# Editing a minibinder against a LytTR-type domain

We start with a 74-residue minibinder, lying with its first helix and the following loop against its target, an HTH LytTR-type domain-containing protein from Lactobacillaceae.

Here is the target: MKINFHIDPKLKADHADFWLRELTDHLATIITQLNQKNEVLWCYQDNEINPVACADIVVLQAVGNRIQVDTADKTYAYHARLAHVIDQLPAEFIEASRGTVINYQKIDHLELLGNGKIDVLMTNQQRVQMSRRKIKNLKEKLGI

And here is the starting binder: MSITVEVEKLGENYYRITVIREADGEVENYSYEVEPSDEEDEDLMELLSSGRVGKSIPEDVGKAFKQAFEKLKQ

In silico complex, binder last:
Amino acid sequence: MKINFHIDPKLKADHADFWLRELTDHLATIITQLNQKNEVLWCYQDNEINPVACADIVVLQAVGNRIQVDTADKTYAYHARLAHVIDQLPAEFIEASRGTVINYQKIDHLELLGNGKIDVLMTNQQRVQMSRRKIKNLKEKLGI
Amino acid sequence: MSITVEVEKLGENYYRITVIREADGEVENYSYEVEPSDEEDEDLMELLSSGRVGKSIPEDVGKAFKQAFEKLKQ
């Protein structure tokens, strides 16, 4: 592997890009050790990049190749795939259904629909579907 | 206040549980379709009966769902 690096004291944060023919288990371990759990996501709104605290995020939803990020009062776009981000989010974030991640501490309540479906109403009044197979994980997080 | 539970067999191992709650002149109707052998439905019934998630489903309704579900498992 050819490695180049640049040192610039003006950088706000370190970053790294990898071009790999294949992601081996060894490299995946090294890359995971370089990552820390994110407390902030750098999101776009109206073509501007904004720091969004993970503590303010209520819902993340996959939309195409981007993530829609909803807070109490605003919607942002995060330029990544949800599958790559979910392991980097704080432990409060769980998958509710395919392509939808929620902060379980920001659930207002559940609703049972007459057709066997389950909805989650979030504290920002957002309604998302809860997959039945994800109830076990929610139950465990709540200590039931 | 009163709670009525109705169970309708929809097919092999497939049932509709309806819980009807009457309180202060109001009638609330809660319905869910279950398979008694389904671990996902069992997990949901435990969650609802716990009183730990949300305020739109009263704990007594959640407990009624779990009781009906448990009888169907037998």

Every structure and binding effect we discuss is computed, not measured.

On the binder's first helix, Leu44 and Leu47 rest against the target's Ile135, with Leu44 also reaching Ile118. Around them, the binder's Asp38 and Asp41 form salt bridges with the target's Arg132, while its Asp43 and Glu46 pair with Lys139. The loop after the helix runs past the target's Ile144 and along the strand carrying Leu110 and Leu112. This design is our first lead.

## 1. Position 4

Predicted affinity for the target with serine in place of Thr4: about the same. Neither side chain makes lasting contact with the target from this spot on the binder's first strand, so losing a methyl group probably matters little. We keep threonine.

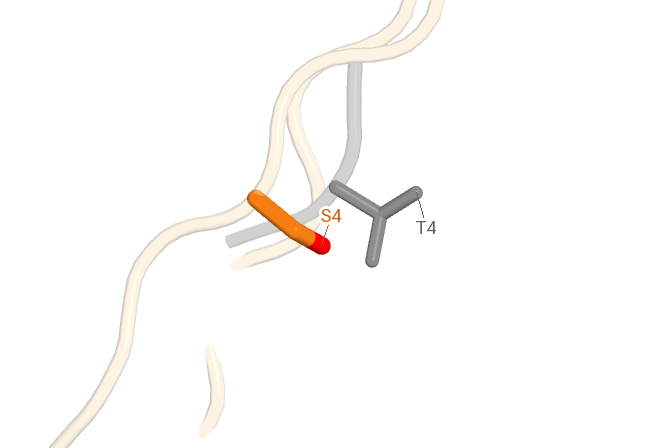
Serine in place of Thr4, with the old side chain gray and the new one orange; target residues, blue in these close-ups, are too distant to appear. The close-ups each come from a single predicted structure, whose polar contacts are dashed; the text goes by what most predictions agree on, which may be fewer bonds.

## 2. Position 46

If the binder takes on arginine in place of Glu46, its engagement with the target will likely be impaired. The glutamate forms a salt bridge with the target's Lys139, and with arginine the complex cannot be placed reliably. Presumably we have traded attraction for repulsion. Glu46 stays.

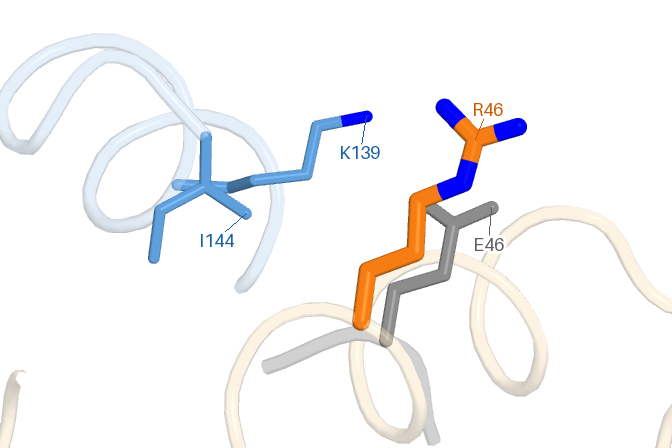
Arginine in place of Glu46, with the target's Lys139 and Ile144.

## 3. Positions 52 and 55

Here's what lysine in place of Arg52 and valine in place of Lys55 do to this binder: they raise its predicted affinity. Lys52 still leans on the target's Ile144 but lacks the arginine's hydrogen bond to the backbone of Leu142. Val55 grazes the target's His109, as the old lysine did, and now Leu110 too.

Nearby, the binder's Leu47 reaches the target's Leu110 and its Val53 reaches Leu142, while its Tyr32 and Ser56 lose hydrogen bonds. Better nonpolar packing may outweigh those losses, though we cannot credit either edit alone. This variant becomes the current lead.

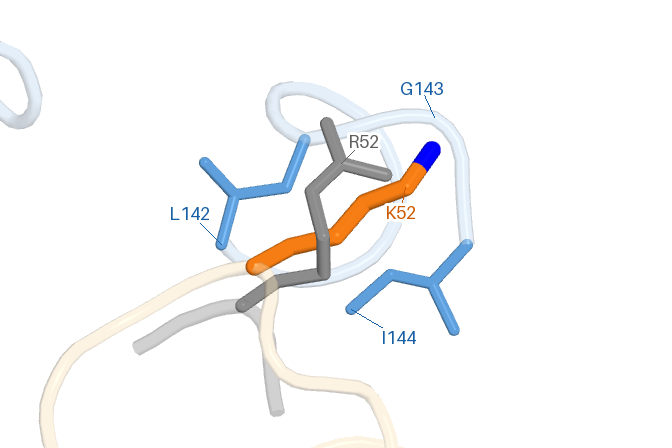
Lysine in place of Arg52, with the target's Leu142, Gly143 and Ile144.

## 4. Positions 46 and 52

For binding to the target, glycine in place of Glu46 with glutamate in place of Lys52 is predicted to be strongly detrimental. No dependable pose emerges. Glycine cannot bridge to the target's Lys139 and tends to loosen helices, while glutamate reverses the charge beside the target's Ile144. Either could be responsible, and we keep neither.

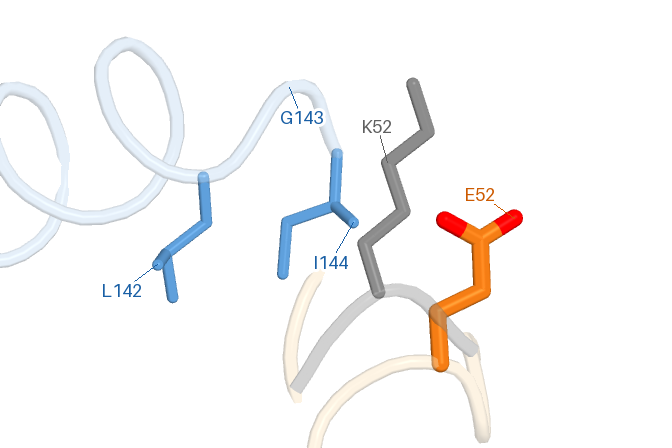
Glutamate in place of Lys52, with the target's Leu142, Gly143 and Ile144.

## 5. Position 53

When tyrosine in place of Val53 is modeled, the complex is destabilized. Valine, in the binder's loop, touches the target's Leu110 and Leu142. Tyrosine keeps Leu142 and reaches Ile107 and Leu138, but gives up Leu110. The binder's Gly54 also loses its backbone hydrogen bond to that leucine, although Tyr32 and Ser56 regain hydrogen bonds. The bulky ring may be nudging the loop out of position. Valine stays.

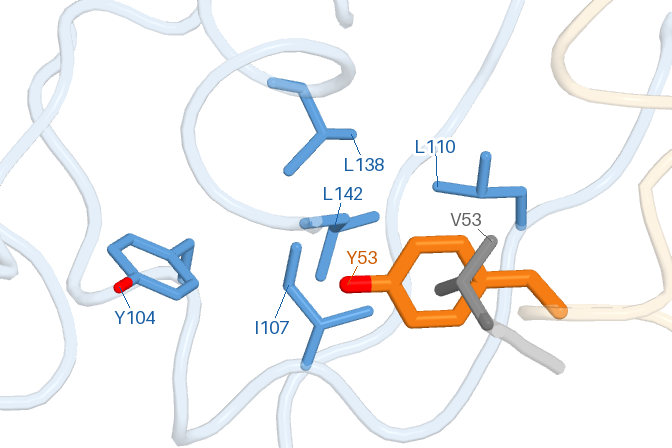
Tyrosine in place of Val53, with the target's Ile107, Leu110, Leu138 and Leu142.

## 6. Positions 43 and 50

The complex bearing phenylalanine in place of Asp43 and tyrosine in place of Ser50 is likely far looser than with the current lead. Asp43 pairs with the target's Lys139, and little Ser50 sits against its Ile144. With both rings present, the binding arrangement is uncertain. A lost salt bridge, crowding, or both could explain it. We drop the pair.

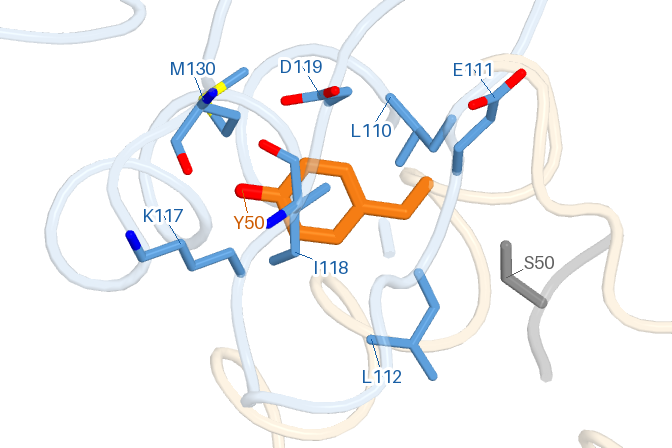
Tyrosine in place of Ser50, overlaid on the earlier pose, with target residues including Leu110, Leu112 and Ile118.

## 7. Positions 32 and 40

Predicted affinity with alanine in place of Tyr32 and aspartate in place of Glu40: improved. The tyrosine, on the binder's third strand, lies against the target's Leu112 and Gly116 and hydrogen-bonds to Arg132; alanine only brushes Gly116 and Arg132. Asp40 keeps the glutamate's contacts with the target's Arg132 and Arg133.

Now look at the neighbors. The binder's Ser31 gains a hydrogen bond to the backbone of the target's Gly114. The target's Arg132 loses its salt bridge to the binder's Asp38, but meets Leu44 and the backbone of Glu33. Removing the ring may let the strand settle closer, though the shorter acid could contribute too. Both edits enter the current lead.

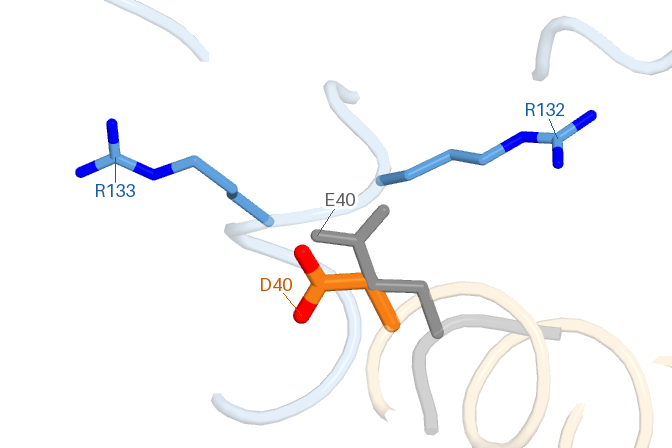
Aspartate in place of Glu40, with the target's Arg132 and Arg133.

## 8. Position 32

If the binder takes on valine in place of Ala32, its engagement will likely be preserved. Valine reaches the target's Leu112, but the binder's Ser31 loses its hydrogen bond to the target's Gly114. The two effects may cancel. Alanine stays.

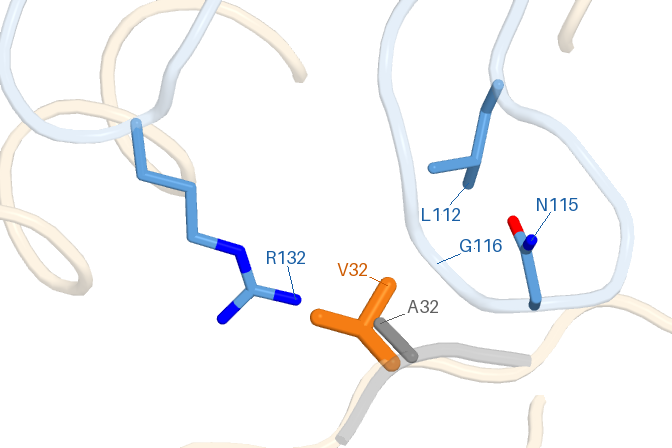
Valine in place of Ala32, with the target's Leu112, Gly116 and Arg132.

## 9. Positions 44 and 52

Here's what tyrosine in place of Leu44 and leucine in place of Lys52 do: they sharply lower predicted affinity. Leu44 nestles among the target's Ile118, Arg132 and Ile135, while Lys52 lies on its Ile144. The variant has no trustworthy pose. Tyrosine may be too large for that niche, but we cannot clear the other edit. Neither goes forward.

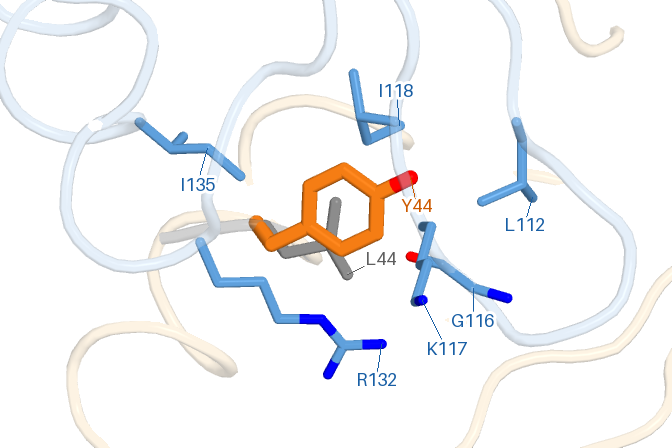
Tyrosine in place of Leu44, overlaid on the earlier pose, with the target's Ile118, Arg132 and Ile135.

## 10. Positions 47 and 65

For binding, arginine in place of Leu47 with tyrosine in place of Phe65 is expected to be very detrimental. Leu47 sits against the target's Leu110, Ile135 and Leu138, and Phe65, on the binder's second helix, touches the target's Leu112. The new contacts cannot be read with confidence. Both edits bring polar groups to greasy surfaces, plausibly at the cost of shedding water. The current lead stands.

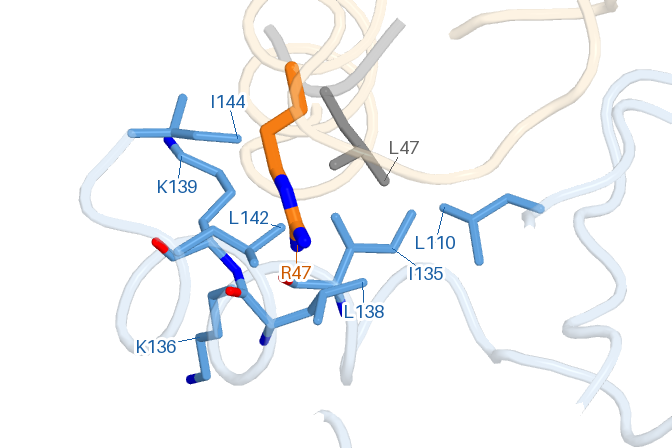
Arginine in place of Leu47, overlaid on the earlier pose, with the target's Leu110, Ile135, Leu138 and Lys139.

## 11. Positions 40 and 44

When tryptophan in place of Asp40 and arginine in place of Leu44 are modeled, the complex is greatly destabilized. Its geometry is left unresolved. We have removed an acid beside the target's Arg132 and Arg133, and put a positive charge where leucine meets its Ile118, Ile135 and Arg132. Both look like poor matches, and both are discarded.

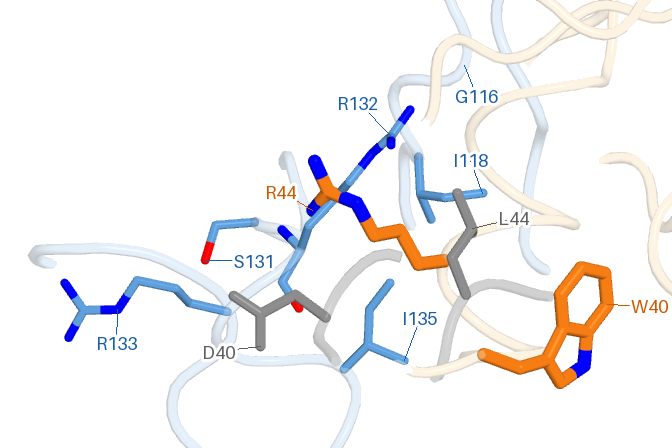
Tryptophan in place of Asp40 and arginine in place of Leu44, overlaid on the earlier pose, with the target's Ile118, Arg132, Arg133 and Ile135.

## 12. Positions 35 and 53

The complex bearing asparagine in place of Glu35 and isoleucine in place of Val53 is likely tighter than with the current lead. Loop position 35 has no persistent target contact either way. Isoleucine keeps valine's hold on the target's Leu110 and Leu142 and adds Ile107. Unlike tyrosine, it extends the reach without surrendering Leu110. That suggests it drives the gain, although it is not tested alone. We carry both forward.

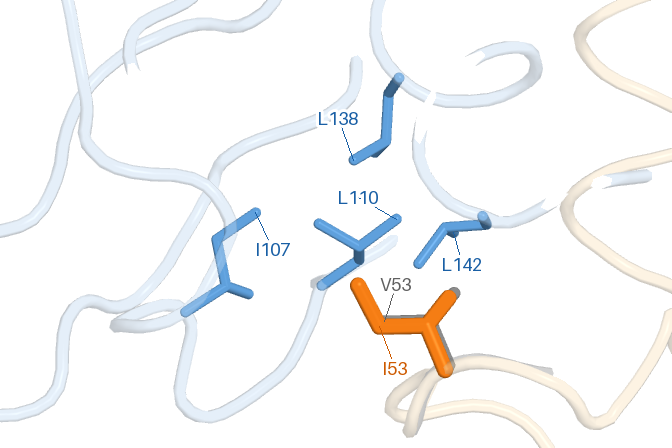
Isoleucine in place of Val53, with the target's Ile107, Leu110, Leu138 and Leu142.

## 13. Position 47

Predicted affinity with alanine in place of Leu47: greatly reduced. No convincing pose remains. Alanine suits a helix and adds no charge, so the likely problem is the gap left against the target's Leu110, Ile135 and Leu138. This lone edit points to Leu47 as an anchor, and the leucine stays.

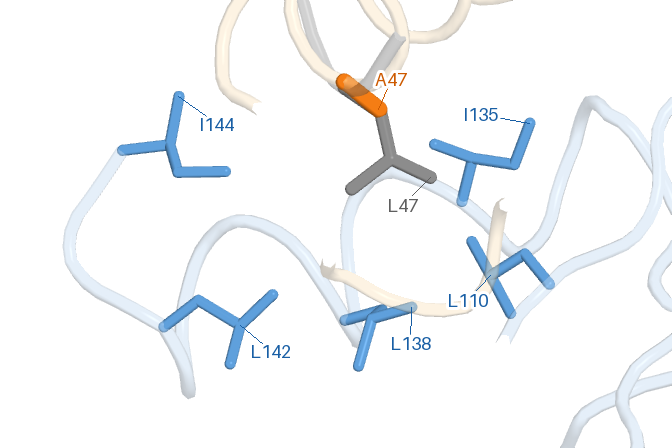
Alanine in place of Leu47, overlaid on the earlier pose, with the target's Leu110, Ile135 and Leu138.

## 14. Positions 46 and 53

If the binder takes on lysine in place of Glu46 and glutamate in place of Ile53, its engagement will likely be severely impaired. We get no reliable placement. Lysine would repel the target's Lys139, the glutamate's former partner, while the new acid would face the target's nonpolar Ile107, Leu110 and Leu142. We cannot divide the blame, and keep neither.

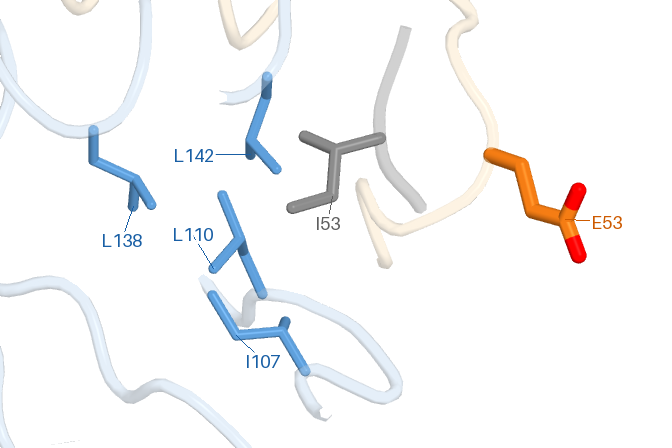
Glutamate in place of Ile53, with the target's Ile107, Leu110, Leu138 and Leu142.

## 15. Position 54

Here's what proline in place of Gly54 does: it raises predicted affinity. The backbone hydrogen bond to the target's Leu110 survives, and the ring adds contact with its His109. The binder's Ile53 now reaches the target's Leu138, while its Asp43 leaves Lys136. Proline restricts the backbone, so it may also hold the loop in its binding shape. This becomes the current lead.

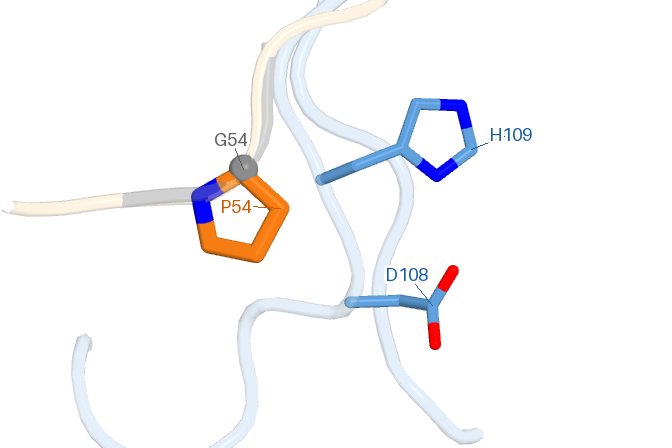
Proline in place of Gly54, with the target's Asp108 and His109.

## 16. Positions 40 and 54

For binding, glutamate in place of Asp40 with glycine in place of Pro54 is predicted to be strongly detrimental. Glutamate still meets the target's Arg132 and Arg133. Glycine keeps the backbone bond to the target's Leu110 but loses His109, and the binder's Asp43 returns to the target's Lys136. Losing proline probably contributes, yet these modest shifts do not explain so large a drop. The current lead stands.

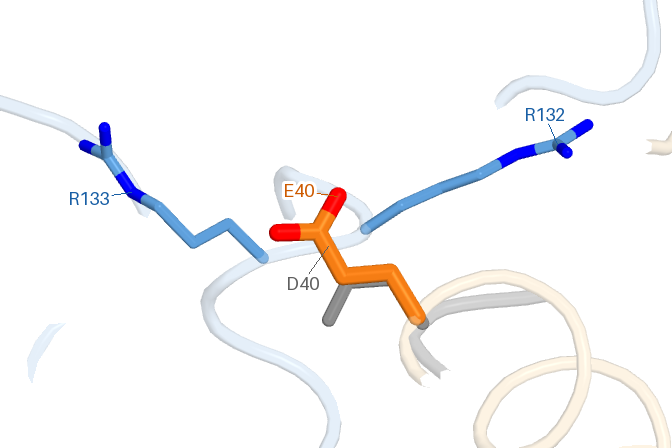
Glutamate in place of Asp40, with the target's Arg132 and Arg133.

## What this target wants

Our best design is variant 15, carrying Ala32, Asn35, Asp40, Lys52, Ile53, Pro54 and Val55. It is predicted to bind far better than the start, with a confidently modeled interface.

Here is its sequence: MSITVEVEKLGENYYRITVIREADGEVENYSAEVNPSDEDDEDLMELLSSGKIPVSIPEDVGKAFKQAFEKLKQ

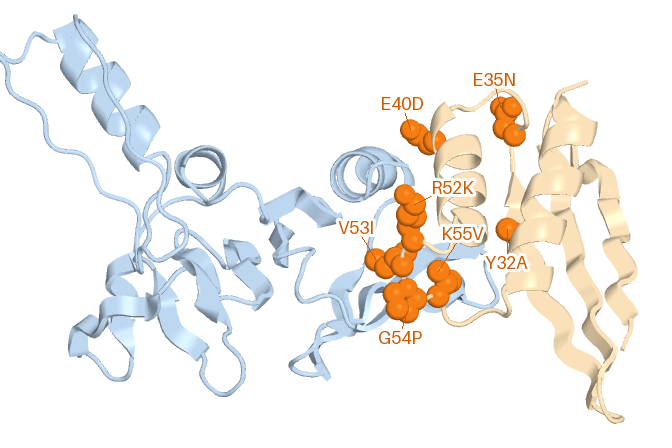
The whole final complex, target pale blue and binder pale orange, with side chains that differ from the start as orange spheres.

The predictions favor a well-fitted aliphatic center: the binder's Leu44, Leu47 and Ile53 covering the target's Ile107, Leu110, Ile118, Ile135, Leu138 and Leu142. Around it they favor acids, with the binder's Asp40 and Asp41 by the target's Arg132, and its Asp43 and Glu46 paired with Lys139. Along the target's strand, they favor proline at binder position 54, backbone hydrogen bonds to Leu110, and the binder's Ile57 and Phe65 against Leu112. At binder position 32, alanine or valine is enough.

The clearest things to avoid in the binder are shrinking Leu47, putting tyrosine at 53, and making 46 positive. Charges in the nonpolar center, and large rings at 40, 43, 44 or 50, also fare badly in the predictions, though that evidence comes only from paired edits.